Designing an antibody against a Paenibacillus DUF6978 protein

The target is a DUF6978 family protein from Paenibacillus, possibly just one domain of it. The binding site combines helices and loops, with acidic and basic side chains surrounding a few hydrophobic ones.

Target sequence: MLSQDEVDYLLSLIKILTDSKGIKLPIPGESLELQLHGKDDREKFIIDVNRKGTINVKKCTFQTRHQKSIVLLRLDLSGSPHRNPNGDVIQCPHLHIFKEGYGTSWAYPIDDKIFSDVDNLAQALKDFLLYNHVEEPYPAIMQIQTLI

The starting binder is an antibody Fv: VH: EVQLQESGPSLVKPSQTLSLTCSVTGDIFTDYHLSWIRKFPGNKLEYMGYITLIGITYYHPSLKSRISITRDTSKNQHYLQLSSVTTEDTATYYCANYPLFYWGEGTLVTVSA VL: DIVLTQSPATLSVTPGDSVSLSCRASQSISDYLHWYQQKSHESPRLLIKYATTLLSGIPSRFSGSGSGTDFTLSINSVETEDFGMYFCQQSYTRPRTFGGGTKLEIK

Here is the predicted structure of the unmutated complex.
């Protein structure tokens, strides 16, 4: 179990996307993993782009995991409200942040200066990468339109 | 809402060290990297560098030999030191979060004999 | 270092006019171009990130376009509160650099 000091270090670490190729955003029902390493060249991270749950076509979750699959951050762009441990209900979009002893059970309203266009998934992903201190520039982020 | 405020002396003599403090208040439930930017007379802006919560820094290469950015997390304060100043360092100095969403009010520092 | 060249240096307009401000990069920076406004006696304010994305709370009369080397900030129907300096800034490569600014002033 990570201490809060260890998580704060991991969240603050400058991260580098391992693959420089373009990012194709998943369609509803799919997911994508982005591989990252810390600039310290020791820590490894995964950013999940999850669109599983085909019932809500707007549902999308971004989350940052440390290499042991410990979730550090989760951004829920849409979906059900979240009840915090203190009983408060936080509407989507909201940001879960790891807290020692709680995992990601605490959620907060997003800062709309940082996450300024939650309906634009490509922009929301760029904002999430920047929030995680991922070094720019990022690969091109594409949303593929499926024709048929 | 995050609020930032610079403070420090408005006049510094050549060859001395310029020292500024940035105080951060407001709703900061995630770590922000703190940046320093300066605006010269004539409206040229320069990104000087930043510091993370855990003390990792990045400095503009032209300033690297003279600049030091430090922090005191217990006070929610960050500090800029720029050594061996000349009149060319006269500027308005801003602290801002990284990436530059929130800016302080700025403080004019004049370097003159 | 990536040089950002803003033009014109000064733009004199009457409220209600529509204007376009130019920023050109010395090499391609994709869409890693950000626009700031600085009014007299105020700090800079981020208006547009990544060439086209308007920040929350910025009036919709502001818009951004362009990619690669040529970028434009447009203001549809300038209001009296819009006068001031406008700066572009790139985050494509280090060091991060700003353009020289465009002053938007009343005619």
């Amino acid at each position: 179990m990570l201490s809060q000091d260890e998580v704060d270090y991991l969240l603050s670490l400058i991260k580098i996307l391992t693959d420089s190729k373009g990012i194709k955003l998943p369609i509803p029902g799919e997911s994508l993993e982005l591989q990252l390493h810390g600039k310290d060249d020791r820590e490894k991270f995964i950013i999940d782009v999850n669109r599983k749950g085909t019932i809500n076509v707007k549902k999308c979750t971004f989350q940052t995991r440390h290499q042991k699959s410990i979730v550090l951050l989760r951004l829920d762009l849409s979906g059900s409200p979240h009840r915090n441990p203190n009983g408060d209900v936080i509407q989507c979009p909201h940001l879960h942040i790891f807290k020692e002893g709680y995992g990601t059970s605490w959620a907060y309203p997003i800062d709309d200066k940082i996450f300024s266009d939650v309906d634009n998934l490509a922009q929301a992903l760029k904002d999430f990468l920047l929030y995680n201190h991922v070094e720019e520039p990022y690969p091109a982020i594409m949303q593929i339109q499926t024709l048929i | 809402e995050v609020q930032l405020q610079e403070s420090g002396p408005s006049l510094v003599k050549p060859s001395q060290t310029l020292s500024l403090t940035c105080s951060v208040t407001g709703d900061i439930f995630t770590d922000y990297h703190l940046s320093w930017i300066r605006k010269f007379p004539g409206n040229k802006l320069e990104y000087m560098g930043y510091i993370t919560l855990i003390g990792i820094t990045y400095y503009h290469p032209s300033l690297k030999s003279r600049i030091s950015i430090t922090r005191d997390t217990s006070k929610n304060q960050h500090y800029l030191q720029l050594s061996s100043v000349t009149t060319e360092d006269t500027a308005t100095y801003y602290c801002a979060n990284y990436p530059l969403f929130y800016w302080g009010e700025g403080t004019l520092v004049t370097v003159s004999a | 270092d990536i040089v950002l060249t803003q033009s014109p240096a000064t733009l004199s307009v009457t409220p209600g006019d529509s204007v376009s401000l130019s920023c050109r990069a010395s090499q391609s920076i994709s869409d890693y171009l950000h626009w700031y406004q600085q009014k007299s006696h105020e700090s800079p304010r981020l208006l547009i990130k990544y060439a086209t994305t308007l920040l929350s709370g910025i009036p919709s009369r502001f818009s951004g376009s362009g990619s690669g080397t040529d970028f434009t900030l447009s203001i549809n129907s300038v209001e009296t509160e819009d006068f001031g300096m406008y700066f572009c800034q790139q985050s494509y490569t280090r060091p991060r650099t700003f353009g020289g600014g465009t002053k938007l002033e009343i005619k």

Binder residues carry H: for the heavy chain or L: for the light chain, numbered sequentially along each, and unprefixed residues belong to the target. Each variant is compared with the parent sequence, the best design up to that point. All structures and binding effects here are computed rather than measured, and may be mistaken.

Does L:Y92S, in CDR-L3, reduce the binder's hold on the target? Prediction: yes, greatly. The tyrosine rests against P137, while the serine variant has no reliable modelled position on the target. Aromatic rings stack well on proline, and serine is probably too small to replace that surface.

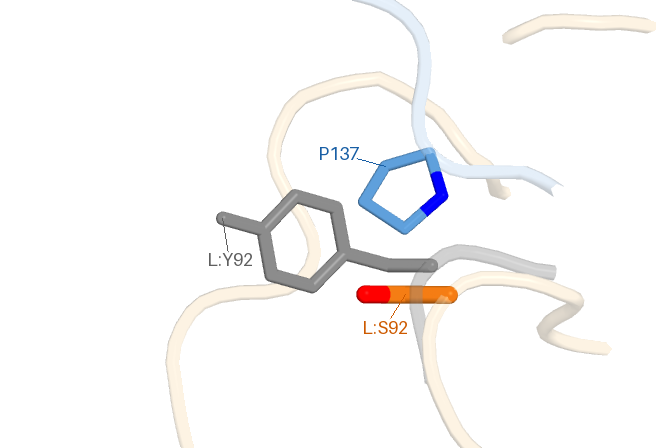
L:Y92S beside P137, with the old side chain gray, the new one orange and target residues blue. In every panel, a dashed line is a polar contact in that particular model; the description keeps to bonds found in a majority of the models.

Does the variant with L:Y32F and L:Y92W hold on more tightly? Prediction: seemingly not; its grip loosens sharply. L:Y32, in CDR-L1, lies along E136, P137 and Y138 and hydrogen bonds to the Y138 backbone. Phenylalanine lacks the hydroxyl for such a bond, and tryptophan may crowd P137. The variant cannot be placed with confidence, and either substitution could be responsible.

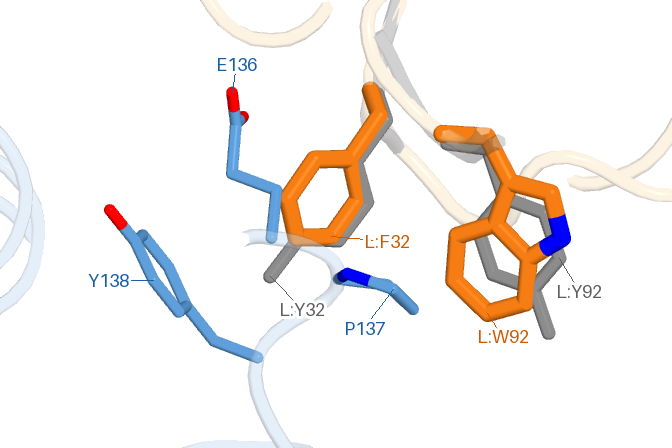
L:Y32F and L:Y92W with E136, P137 and Y138.

Is L:S91Y worth making? Prediction: probably not; binding falls. This CDR-L3 serine hydrogen bonds to E136, whereas tyrosine only leans against it. New contacts appear elsewhere, including a hydrogen bond from H:Y98 to E136, but they apparently do not compensate for replacing a small polar partner with a bulky ring.

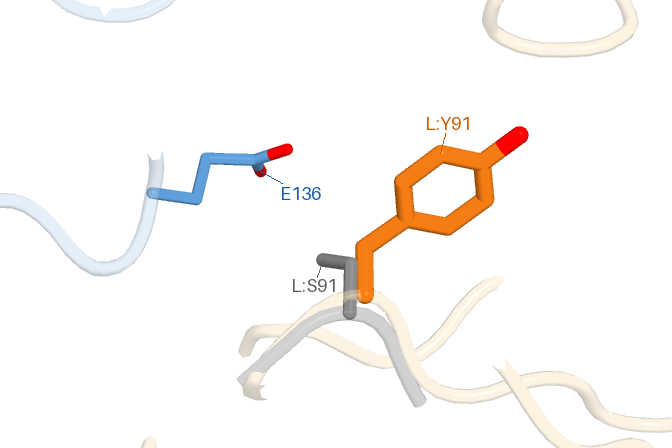
L:S91Y beside E136.

Would H:Y102N help or hurt the interaction? Prediction: hurt, and by a lot. This CDR-H3 tyrosine hydrogen bonds to D111 and lies against both D111 and K113. With asparagine, the binder's position becomes uncertain. Asparagine can form hydrogen bonds too, so the missing ingredient is probably the ring's reach and broad surface.

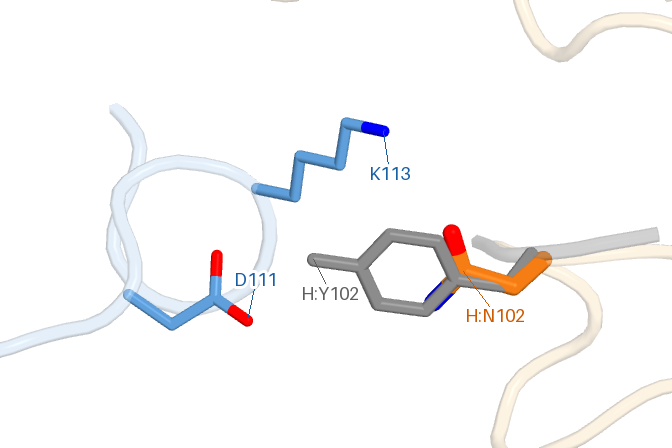
H:Y102N with D111 and K113.

Is the binder worse than the parent sequence after L:Y50F and L:Y92F? Prediction: yes, it binds worse. L:Y50, in CDR-L2, touches K126 and E136 and hydrogen bonds to the latter, while L:Y92 covers P137. Both rings survive but lose their hydroxyls, and no dependable arrangement emerges. Losing the E136 bond is a plausible cause, though the two substitutions are not separated.

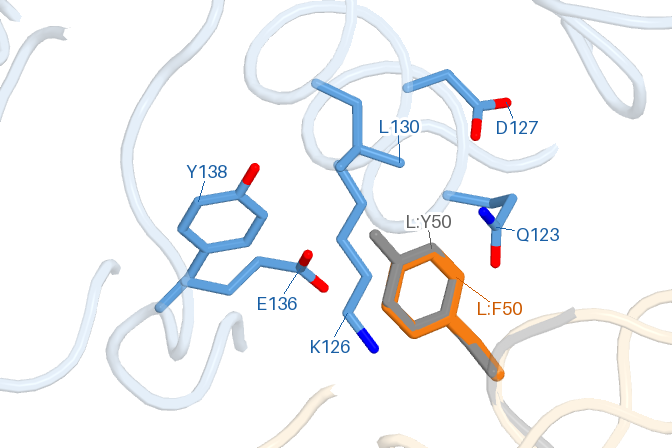
L:Y50F with Q123, K126, D127, L130, E136 and Y138.

Where does the variant with H:Y50D and L:S91N stand relative to the parent sequence? Prediction: about level. In CDR-H2, aspartate gives up the tyrosine's contact with I14 and finds no steady partner. The asparagine only grazes E136, where serine makes a hydrogen bond. The H:H33 hydrogen bond to H133 also disappears, as do the L:R94 salt bridge to E135 and that arginine's unfavorable closeness to K39. The contacts do not explain why so much loss costs so little.

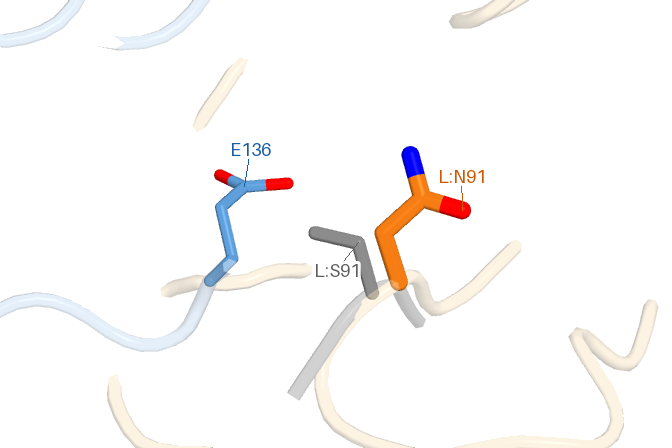
L:S91N beside E136.

Does pairing L:Y50F with L:Y92W weaken the hold? Prediction: yes, severely. The hydroxyl that bonds to E136 is gone again, a larger ring replaces the one on P137, and the modelled placement is unreliable. This variant differs from the L:Y50F and L:Y92F pair only at L:92, so its steeper fall suggests that tryptophan fits less well than phenylalanine in this setting.

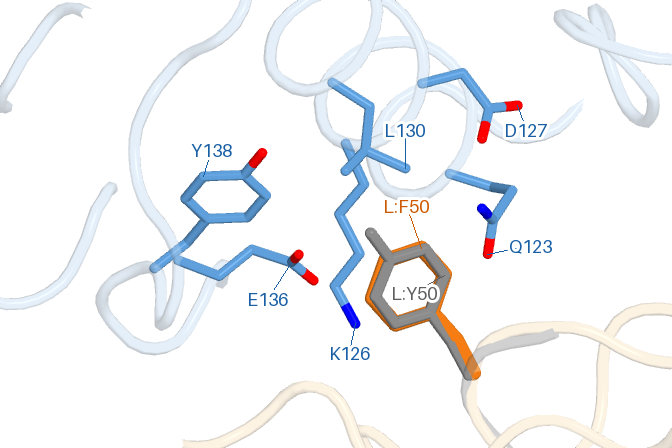
L:Y50F with Q123, K126, D127, L130, E136 and Y138.

Does the L:L55F variant grip the target more tightly? Prediction: seemingly not; its grip loosens. This CDR-L2 leucine just brushes K113 and S116. A larger ring might fill the gap or disturb its neighbors, but the variant's position is too uncertain for contacts to explain the loss.

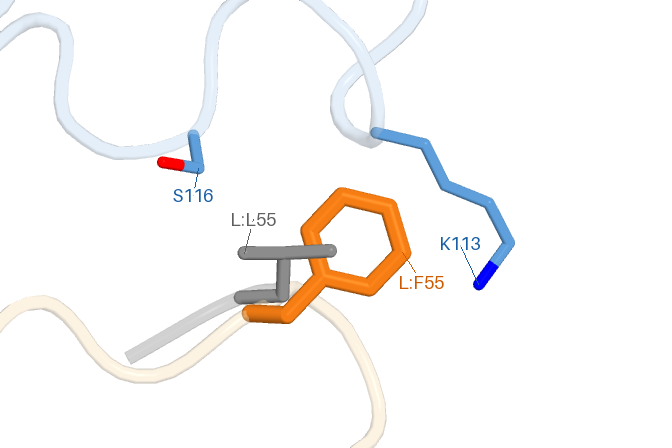
L:L55F with K113 and S116.

Are H:D31N and H:Y102R worth making together? Prediction: probably not; binding drops steeply. H:D31, in CDR-H1, has only a glancing contact with H133, while H:Y102 engages D111 and K113. Arginine could pair with D111 but would also bring positive charge near K113. No trustworthy placement emerges. The result fits a need for the tyrosine ring, as with H:Y102N, although H:D31N may contribute.

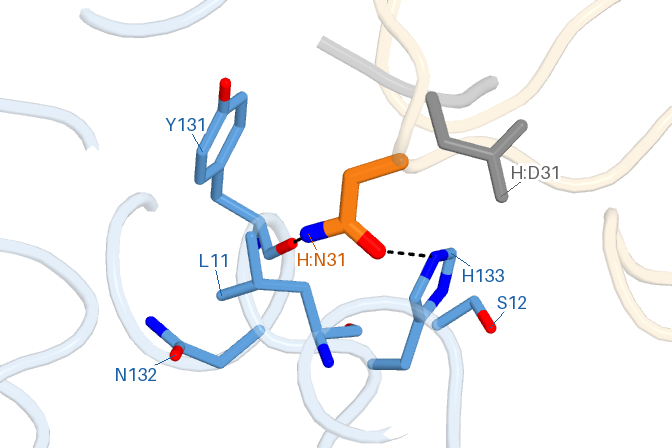
H:D31N with L11, S12, Y131, N132 and H133.

Would H:I54G with H:F101Y help or hurt? Prediction: help. In CDR-H2, isoleucine's contact with Y9 gives way to glycine's faint one with S12. In CDR-H3, phenylalanine touches K113, I114 and L130, while tyrosine here keeps only I114. Elsewhere, H:H33 gains a contact with S12. These contacts do not explain the improvement, and neither substitution can take sole credit. Both enter the parent sequence.

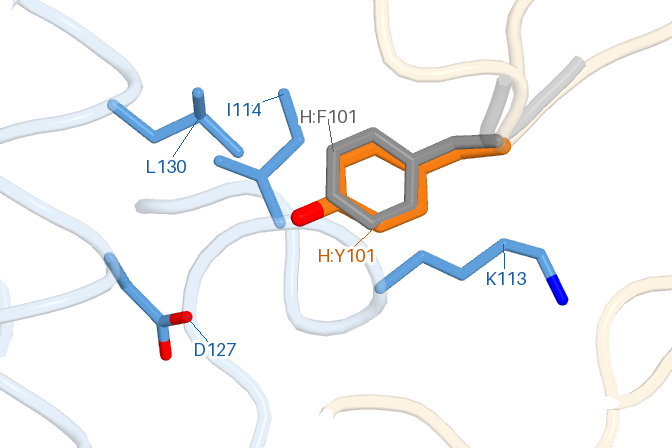
H:F101Y with K113, I114, D127 and L130.

Is the binder worse after H:H33L? Prediction: no, it binds better. The CDR-H1 histidine touches S12 and H133 and hydrogen bonds to H133. Leucine gives up that bond and the S12 contact, but stays against H133 and reaches I14. Nearby, H:F29 meets L11 and Y131, and H:Y32 hydrogen bonds to D8. A nonpolar side chain probably suits the hydrophobic I14 better, and H:H33L is carried forward.

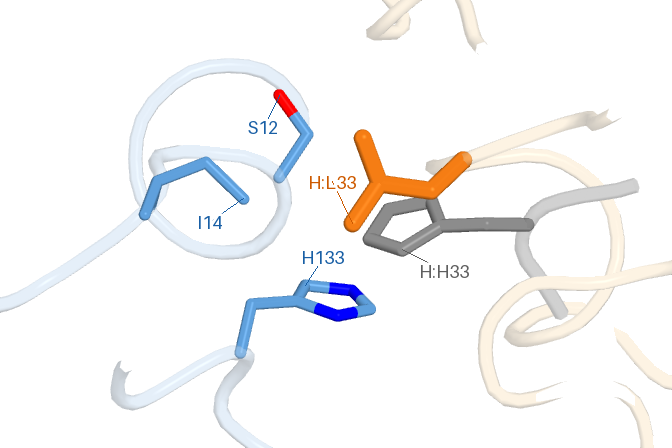
H:H33L with S12, I14 and H133.

Where does H:P99G stand against the updated parent sequence? Prediction: ahead. The CDR-H3 proline sits against L130, which glycine scarcely reaches. However, neighboring H:Y98 now contacts both I14 and L130, and H:I56 meets D40. Replacing rigid proline with flexible glycine may let the loop settle its tyrosine onto those hydrophobic residues. H:P99G joins the parent sequence.

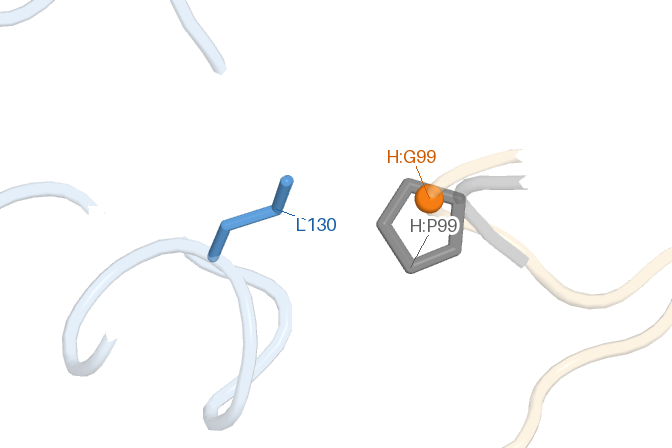
H:P99G beside L130.

Does H:Y101T reduce the hold on the target? Prediction: no, it is essentially unaffected. In the current parent sequence, this tyrosine touches K113, I114 and L130, while threonine retains only K113. The ring appears dispensable here, perhaps because H:Y98 also covers L130. With no clear gain, the tyrosine stays.

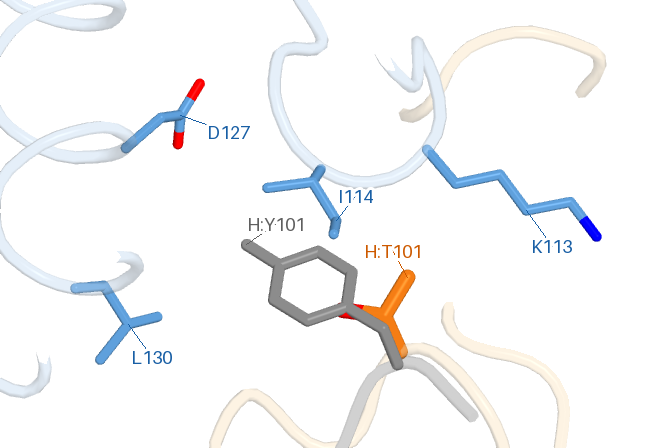
H:Y101T with K113, I114, D127 and L130.

Does the H:Y50F variant hold on more tightly? Prediction: seemingly not; its grip stays similar. Both rings rest on I14, so the hydroxyl appears to add little. The earlier variant containing H:Y50D also stays level, hinting that this position is tolerant. The parent sequence keeps its tyrosine.

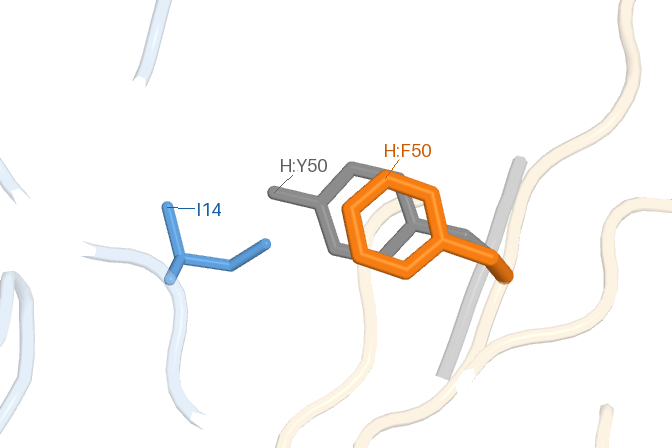
H:Y50F beside I14.

Is L:Y32V worth making? Prediction: probably not; binding declines. The CDR-L1 tyrosine lies against E136 and P137 and hydrogen bonds to the Y138 backbone. Valine keeps only the E136 contact, probably because it is short and has no polar tip.

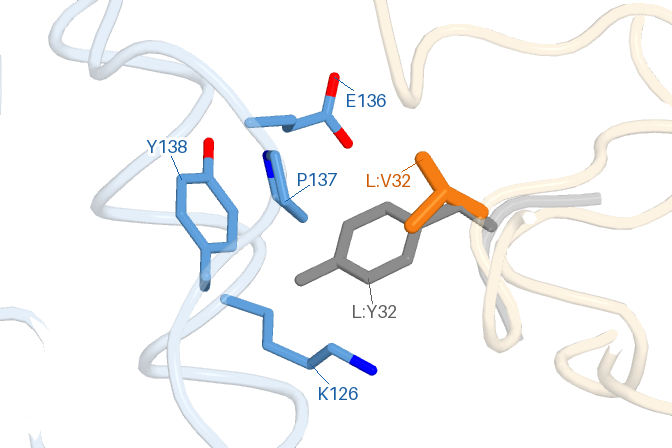
L:Y32V with K126, E136, P137 and Y138.

The best design overall carries H:H33L, H:I54G, H:P99G and H:F101Y, with the light chain unchanged. It is predicted to bind far better than the starting design, and its interface is modelled with confidence.

Final sequences: VH: EVQLQESGPSLVKPSQTLSLTCSVTGDIFTDYLLSWIRKFPGNKLEYMGYITLGGITYYHPSLKSRISITRDTSKNQHYLQLSSVTTEDTATYYCANYGLYYWGEGTLVTVSA VL: DIVLTQSPATLSVTPGDSVSLSCRASQSISDYLHWYQQKSHESPRLLIKYATTLLSGIPSRFSGSGSGTDFTLSINSVETEDFGMYFCQQSYTRPRTFGGGTKLEIK

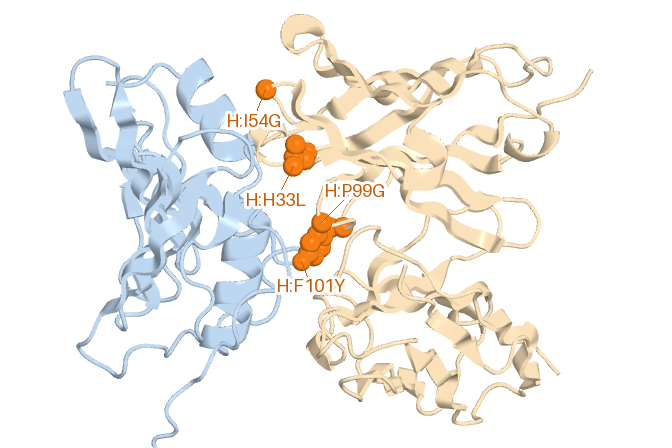
The whole final complex, with the target pale blue, the binder pale orange and side chains that differ from the start as orange spheres.

For this target, the predictions favor tyrosines at L:32, L:50 and L:92 around the loop from E136 to Y138, and another at H:102 against D111 and K113. The evidence for L:Y50 comes only from paired substitutions. A small polar residue suits L:91 beside E136. The final model also pairs L:D31 with K126, L:K49 with D127 and L:R94 with E135, though no variant tests those salt bridges.

Around I14, L130 and H133, the predictions favor nonpolar surface from leucine at H:33 and the ring of H:Y98, with flexible glycine at H:99. H:50 and H:101 appear more forgiving, and glycine at H:54 is supported only alongside H:F101Y. The substitutions to avoid, on these predictions, are those that shrink the key tyrosines or remove their hydrogen-bonding hydroxyls, and those that add bulk at L:55, L:91 or, probably, L:92.